Designing an antibody against a DUF2283 protein

A glutamate set between two other acidic residues on a strand is the most distinctive feature of this site on a bacterial DUF2283 domain-containing protein. The binder is an antibody Fv. Every structure and binding outcome here is a computed prediction, with no measurement behind it.

Target: MKITYDPEVDVLRILFSDLPIEESDEEKPGVIFDYDRDGNIVGLEILDASVRIDNPRSVEYSIPTRSQIF

Starting design: VH: QVQLQQSGPGLVKPSQTLSLTCGISGDLSNLARSRWNWLRQSPSRGLEWLGRTALKGNSFNDYAVSMKSRITINPDTSRNQFSLQLNSVTPEDTAVYYCARAYRPGYGSGYGAFDVWGRGTLVTVSS VL: QSVLTQPPSASGTPGQRVTISCSGSSSNIGSSLVNWYQQVPGKPPKLLIYYNNNRASGVSDRFSGSKSGTSASLAISGLQSEDEADYYCEARDKSIMGEVFGGGTKLTVL

Folding the sequences together gives this model.
């Protein structure tokens, strides 16, 4: 998964896979999903990211650690 | 090769509703990457963007803040057209009105550029 | 009062290079793509340059665009009489969440 924020144009992009984009839909103003030929999501694009996201320059990625009881 | 055909009355009385229609013809293979806009141009205010809509998927409307209380843009996918309704007009709404396509070829294109324009419709608001 | 500032006029002689400036802010040109339009009197605007520096289909390589900071520039080299027109810059403005235009520059070819 690749996340890119371009501050020159204020766009956040997330790529889930390298498969070719067959179709794109803007589900909400400024939120665009990209699909492959089979309808799987391969990426998304958020326009005006600084207005839509509190901090587009920072990402927190965590994998929760689960402890067994006892 | 998209073409836009505008229609609607050129004279509207104050306090009435301005109503225009834009028909879309030609190569419609890229509707998902196209957004359909209304703009206007007057000597006093120059070019102004009024709003846009989509014709594919879940349609949405994105209106200029200054116009939001008076404007409605309606897509009609069955006829490949979209309309403009501007309520409660005054003489300050006198302008040449344009419909235009914004096209997004790929990532990093923003909201697109206005690459196809209608011929324009002069609308005069006068009693 | 346009959000983007352009000189109201520009002029040159055939064969010269002319530049047209477009001044904005961090809320528009500084964080968005800039497009340029040519408008001949009596006709709608025509897309000339899109996304800062790409020429639209059929546009001569005499036209070029650039962006630096909060300003953009349109350059026309080898000026010709048919270049006489009005020129507009356009960008997204995040403070109003909409598209904004320059006031236009009337180019005269002497």
């Amino acid at each position: 998964m690749k996340i890119t924020y371009d501050p020159e144009v204020d766009v956040l992009r997330i790529l889930f896979s390298d498969l070719p984009i067959e179709e794109s839909d803007e589900e909400k103003p400024g939120v665009i999903f990209d699909y492959d030929r089979d309808g799987n999501i391969v990426g998304l694009e958020i326009l005006d990211a600084s207005v839509r996201i509190d901090n587009p320059r920072s990402v927190e990625y965590s994998i929760p650690t689960r402890s067994q009881i006892f | 090769q998209v073409q836009l055909q505008q229609s609607g009355p050129g004279l509207v009385k104050p306090s009435q509703t301005l109503s225009l229609t834009c028909g879309i013809s030609g190569d419609l293979s890229n509707l998902a990457r196209s957004r359909w806009n209304w703009l206007r141009q007057s000597p006093s205010r120059g070019l102004e963007w009024l709003g846009r809509t989509a014709l594919k998927g879940n349609s949405f409307n994105d209106y200029a803040v200054s116009m939001k209380s008076r404007i409605t843009i309606n897509p009609d996918t069955s006829r490949n057209q979209f309309s403009l309704q501007l309520n409660s007009v005054t003489p300050e709404d006198t302008a040449v009105y344009y419909c235009a396509r914004a096209y997004r070829p790929g990532y990093g294109s923003g909201y697109g550029a206005f690459d196809v324009w209608g011929r324009g419709t002069l609308v005069t608001v006068s009693s | 009062q346009s959000v983007l500032t352009q000189p109201p006029s520009a002029s040159g002689t055939p064969g010269q290079r002319v530049t047209i400036s477009c001044s904005g802010s961090s809320s528009n040109i500084g964080s968005s793509l800039v497009n340029w339009y040519q408008q001949v009197p009596g006709k709608p605007p025509k897309l000339l340059i899109y996304y800062n520096n790409n020429r639209a289909s059929g546009v001569s390589d005499r036209f070029s665009g650039s962006k630096s900071g909060t300003s953009a520039s349109l350059a026309i080299s080898g000026l010709q009489s048919e270049d006489e027109a009005d020129y507009y810059c356009e960008a997204r403005d995040k403070s109003i969440m909409g598209e904004v235009f320059g006031g236009g520059t009337k180019l005269t070819v002497l």

H: and L: mark the binder's heavy and light chains, each numbered sequentially, and unprefixed residues belong to the target. Each mutant is made from the running best and compared with it.

Problem. How would you characterise the predicted effect of H:Y111V in CDR-H3 with L:N52I in CDR-L2?

Solution. Predicted binding is impaired. Neither the start nor this mutant can be placed reliably on the target, so contacts offer no explanation. The start remains the running best.

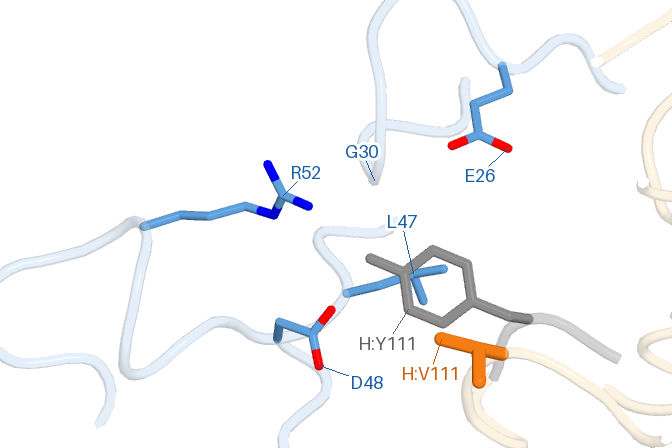
H:Y111V near target E26, L47, D48 and R52, with the old side chain gray, the new one orange and target residues blue. Dashes in these pictures mark polar contacts in a single prediction; only those that persist from model to model count as bonds in the text.

Problem. If you tried H:Y107S in CDR-H3 with L:G30Y in CDR-L1, what would you anticipate?

Solution. An improvement is predicted, and both replacements carry forward. The binder now has a credible placement, with H:S107 hydrogen-bonding to R13 and E45 while L:Y30 grazes E8. A small hydroxyl can suit such charged partners, but neither replacement is tested alone.

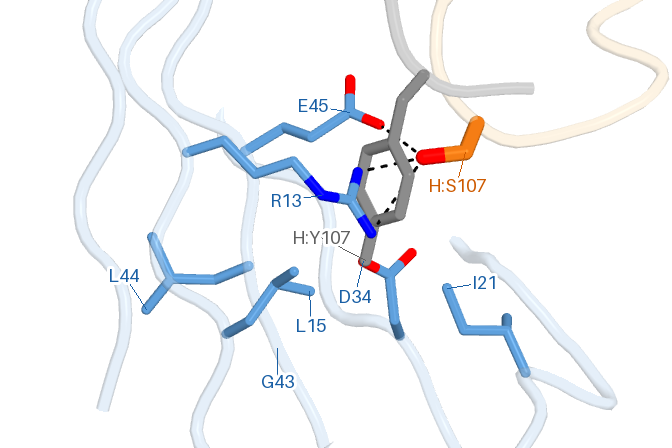
H:Y107S with target R13, I21, D34 and E45.

Problem. Does combining H:R35K in CDR-H1, H:S107Y and L:E99Q in CDR-L3 enhance predicted affinity?

Solution. Yes, the model favors it, and all three carry forward. The restored H:Y107 trades serine's hydrogen bonds for packing against R13, I21 and E45, so those bonds appear dispensable. H:K35 rests against E26, giving up arginine's salt bridge to D25 and hydrogen bond to the E26 backbone. H:K56 switches its salt bridges from D25 and E27 to E23. L:99 makes no lasting contact either way, though removing a negative charge may suit this acidic target.

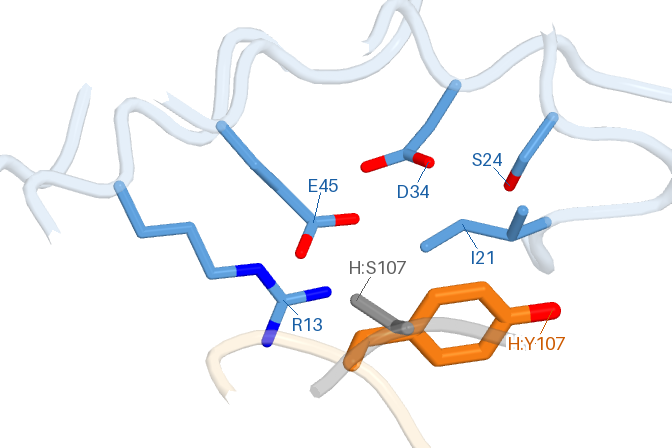
H:S107Y with target R13, I21 and E45.

Problem. Is H:Y111N with L:S32K in CDR-L1 an upgrade or a downgrade?

Solution. A large predicted downgrade, and the mutant has no dependable placement. In the running best, H:Y111 lies against L47 and D48 and hydrogen-bonds to D48 and R52, while L:S32 shares a backbone hydrogen bond with E8. Asparagine probably lacks tyrosine's reach and surface, although the lysine may contribute too.

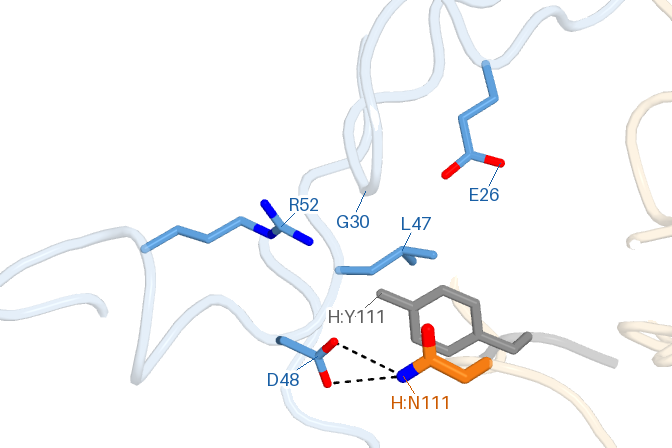
H:Y111N with target L47, D48 and R52.

Problem. If H:R52K in CDR-H2, H:Y111M and L:S32G were made, would predicted binding suffer?

Solution. Yes, severely, and the binder's position becomes uncertain. H:R52 forms a salt bridge with E26 that the shorter lysine may not reproduce. Methionine offers bulk but lacks tyrosine's hydroxyl, and glycine may loosen the backbone that meets E8. These possibilities cannot be separated.

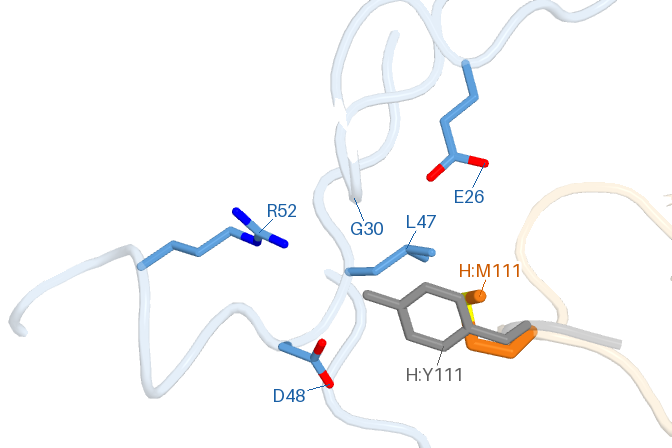
H:Y111M with target L47, D48 and R52.

Problem. How would you characterise the outcome of H:S109R in CDR-H3?

Solution. Predicted binding improves greatly, making this the running best. Serine only brushes E45, and arginine only brushes V9 and V11, so direct contacts do not explain the gain. Elsewhere, H:K35 gains a hydrogen bond to the E26 backbone and H:R104 gains one to S24, while L:S32 and L:K67 lose theirs to the E8 backbone. The added positive charge may favor the acidic surface, or the loop may settle differently.

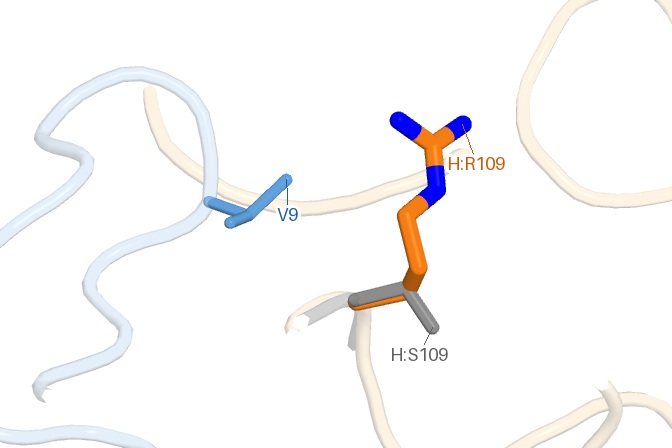
H:S109R beside target V9.

Problem. What would you anticipate from L:K94G in CDR-L3?

Solution. Essentially no predicted change, so the running best stays. Lysine lies against D10, D48 and V51 and forms salt bridges with both aspartates, whereas glycine just skims D48 and V51. The L:S32 backbone bond to E8 returns, and H:Y111 loses contact with G30. Exposed salt bridges often contribute little because water competes for the charges, which may apply here.

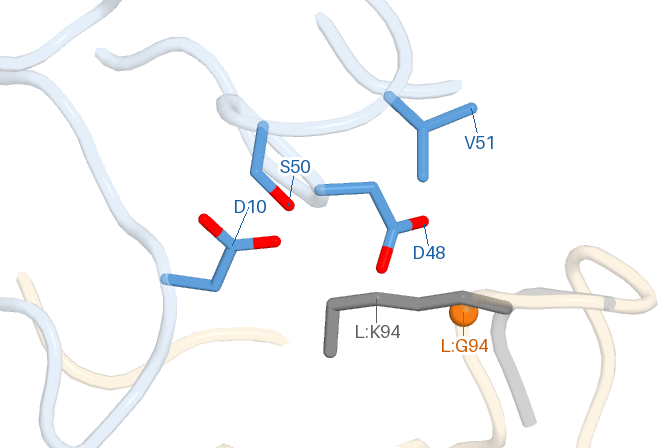
L:K94G with target D10, D48 and V51.

Problem. Does the mutant with H:R33E in CDR-H1, H:F60L in CDR-H2 and H:Y107V show enhanced predicted affinity?

Solution. No, it is greatly diminished, and the model cannot place it securely. In the running best, H:F60 spans E26, E27, K28 and P29, H:Y107 covers R13 and I21, and H:R33 lightly meets S24. Losing two rings and reversing a charge near an acidic strand could each matter.

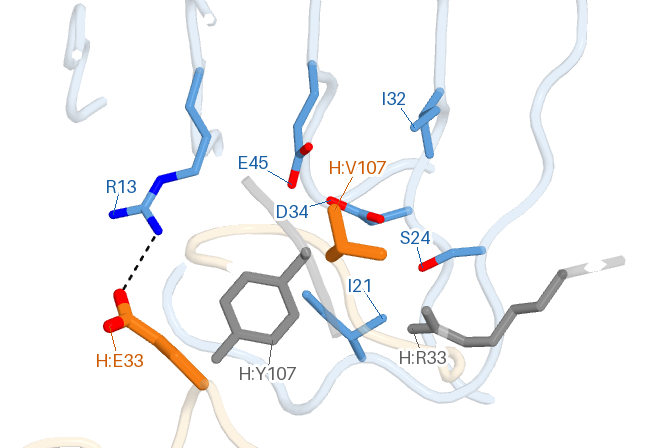
H:Y107V and H:R33E with target R13, I21 and S24.

Problem. Is the CDR-H3 combination H:Y107D, H:G110N and H:Y111S an upgrade or a downgrade?

Solution. The prediction is a steep downgrade, with no trustworthy placement. The mutant gives up the ring against R13 and I21 and the ring against E26, G30, L47 and D48. Small polar side chains probably cannot cover those surfaces, and asparagine may crowd the spot where H:G110 skims L47.

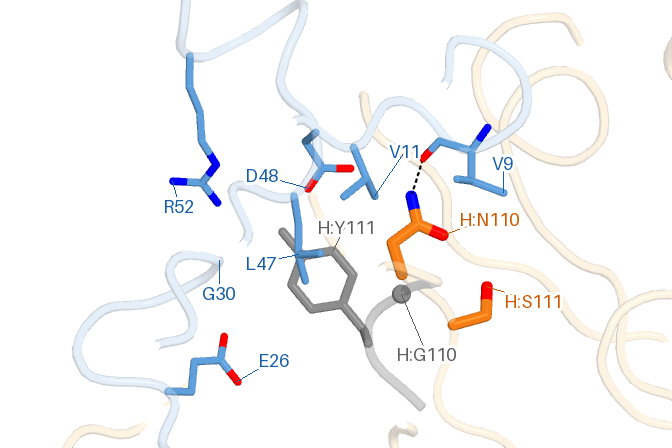
H:Y111S and H:G110N with target E26, G30, L47, D48 and R52.

Problem. If L:S31L were made in CDR-L1, would binding suffer?

Solution. Yes, it is predicted to weaken. Serine lightly touches P7 through D10, while leucine presses against D10 alone. H:Y111 loses contact with G30, although H:K56 gains contact with D25 and both hydrogen bonds to the E8 backbone return. The contacts give no clear answer, but a greasy side chain may be a poor neighbor for aspartate.

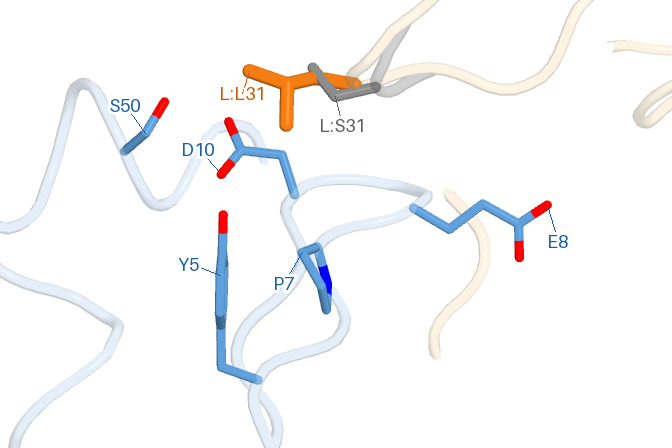
L:S31L with target P7, E8 and D10.

Problem. How would you characterise H:Y111T with L:S31G?

Solution. Predicted binding is badly impaired. Threonine only grazes E26 and L47, losing tyrosine's hydrogen bonds to D48 and R52. D48 also loses its salt bridge with L:K94 and its contact with L:M97. Since L:G31 keeps serine's light contacts, the missing tyrosine is the likelier cause, though it is not isolated.

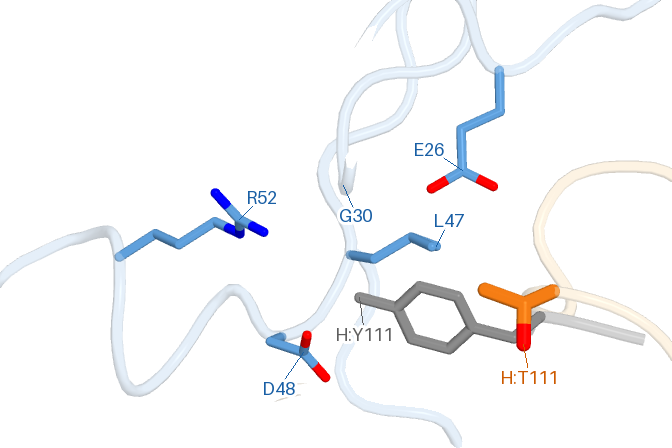
H:Y111T with target E26, L47, D48 and R52.

Problem. If you tried H:K35R, H:F60Y and L:S31G together, what would you anticipate?

Solution. A sharp predicted decline, leaving the placement unresolved. In the running best, H:K35 forms a salt bridge with D25 and hydrogen-bonds to the E26 backbone. Arginine made both contacts in an earlier design, so the hydroxyl added at H:60 may be the poor fit, but any of the three could contribute.

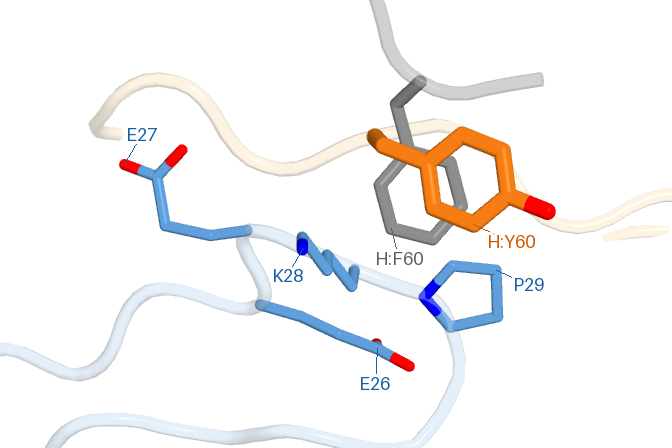
H:F60Y with target E26, E27, K28 and P29.

Problem. Does H:F60K enhance predicted affinity?

Solution. No, the predicted loss is large, and no convincing placement remains. Although E26 and E27 are acidic, lysine cannot stand in for phenylalanine. The stretch from E26 to P29 seems to prefer a flat, nonpolar ring, which also fits the mutants carrying leucine or tyrosine here.

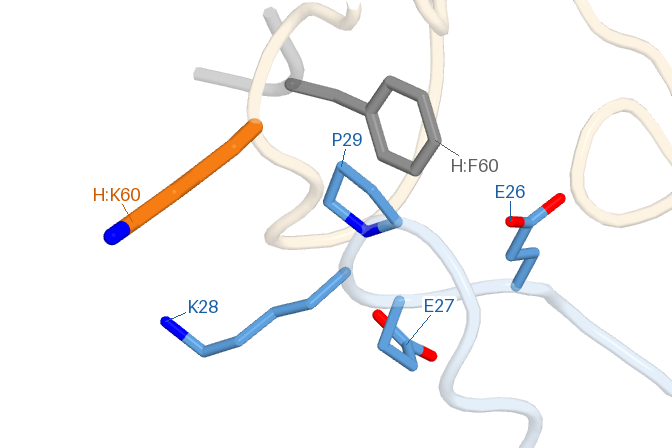
H:F60K, laid onto the earlier design's pose, with target E26, E27, K28 and P29.

Problem. Is H:P105V in CDR-H3 with L:Y30G an upgrade or a downgrade?

Solution. A predicted upgrade, and both carry forward. H:105 has no persistent contact before or after, and L:G30 skims P7 and E8 where tyrosine skimmed E8. H:R104 and H:Y107 now pack against S24, the L:S32 backbone bond to E8 returns, and H:Y111 loses contact with G30. The benefit may come indirectly, through loop shape.

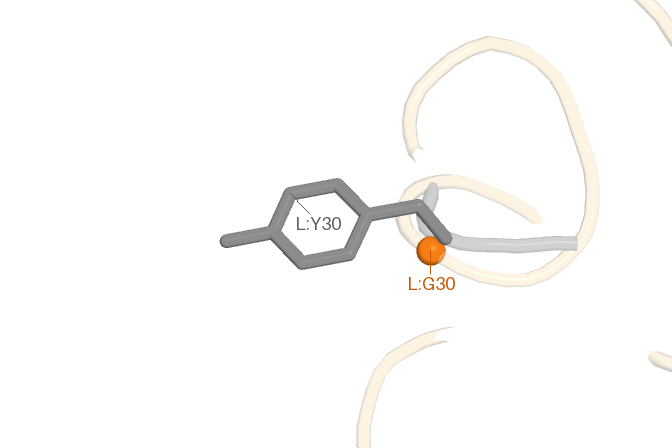
L:Y30G, with no target residue close enough to be drawn.

Problem. If H:R104V and H:G108D were made in CDR-H3, would binding suffer?

Solution. Yes, heavily, according to the prediction. H:R104 hydrogen-bonds to the side chain and backbone of S24 and lies against S24 and I32, while valine keeps no lasting contact. H:D108 retains glycine's backbone bond to E45 and adds contact with R13. H:K35, H:K56 and L:K67 gain salt bridges to E26, E23 and E8 respectively, but H:K35 loses its bonds to D25 and the E26 backbone, and H:A32 leaves D25. Lost anchoring and added negative charge are both plausible causes.

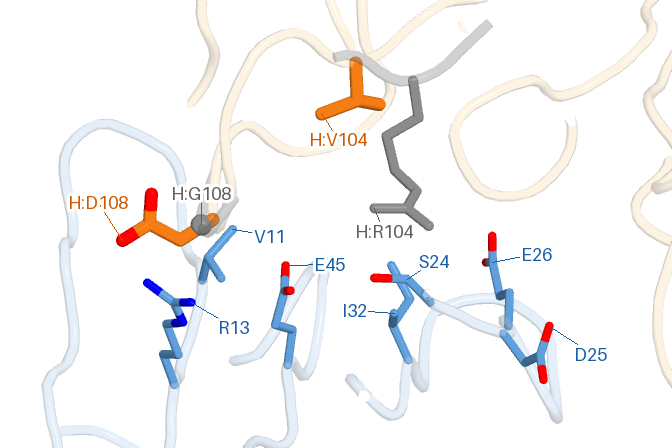
H:G108D and H:R104V with target R13, S24, I32 and E45.

The overall best is the mutant that introduced H:P105V and L:Y30G. It differs from the start by H:R35K, H:P105V, H:S109R and L:E99Q, and is predicted to bind far better, with a confidently modelled interface.

Final design: VH: QVQLQQSGPGLVKPSQTLSLTCGISGDLSNLARSKWNWLRQSPSRGLEWLGRTALKGNSFNDYAVSMKSRITINPDTSRNQFSLQLNSVTPEDTAVYYCARAYRVGYGRGYGAFDVWGRGTLVTVSS VL: QSVLTQPPSASGTPGQRVTISCSGSSSNIGSSLVNWYQQVPGKPPKLLIYYNNNRASGVSDRFSGSKSGTSASLAISGLQSEDEADYYCEARDKSIMGQVFGGGTKLTVL

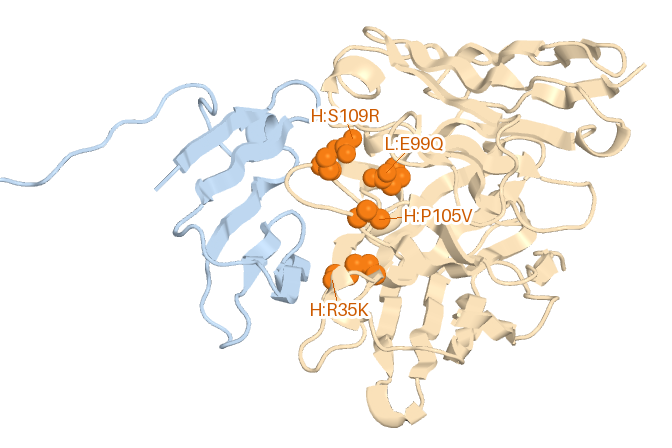
The final complex, with the target pale blue, the binder pale orange and side chains that differ from the start as orange spheres.

The predictions favor positive side chains along the target's acidic strand, with H:K35 and H:K56 at D25, H:R52 at E26 and H:R104 at S24. Arginine is strongly favored over serine at H:109, despite little direct contact. Rings appear to carry much of the packing: H:F60 over E26 to P29, H:Y107 against R13, I21 and S24, and H:Y111 against L47 and D48, with hydrogen bonds to D48 and R52. L:R92, L:K94 and L:M97 also surround D48, though the lysine seems dispensable, and backbone bonds hold E8 and E45.

The predictions argue most directly against lysine at H:60 and leucine at L:31. They also discourage replacing H:Y111 or adding acidic residues to the heavy-chain loops, although that evidence comes only from mutants with several replacements.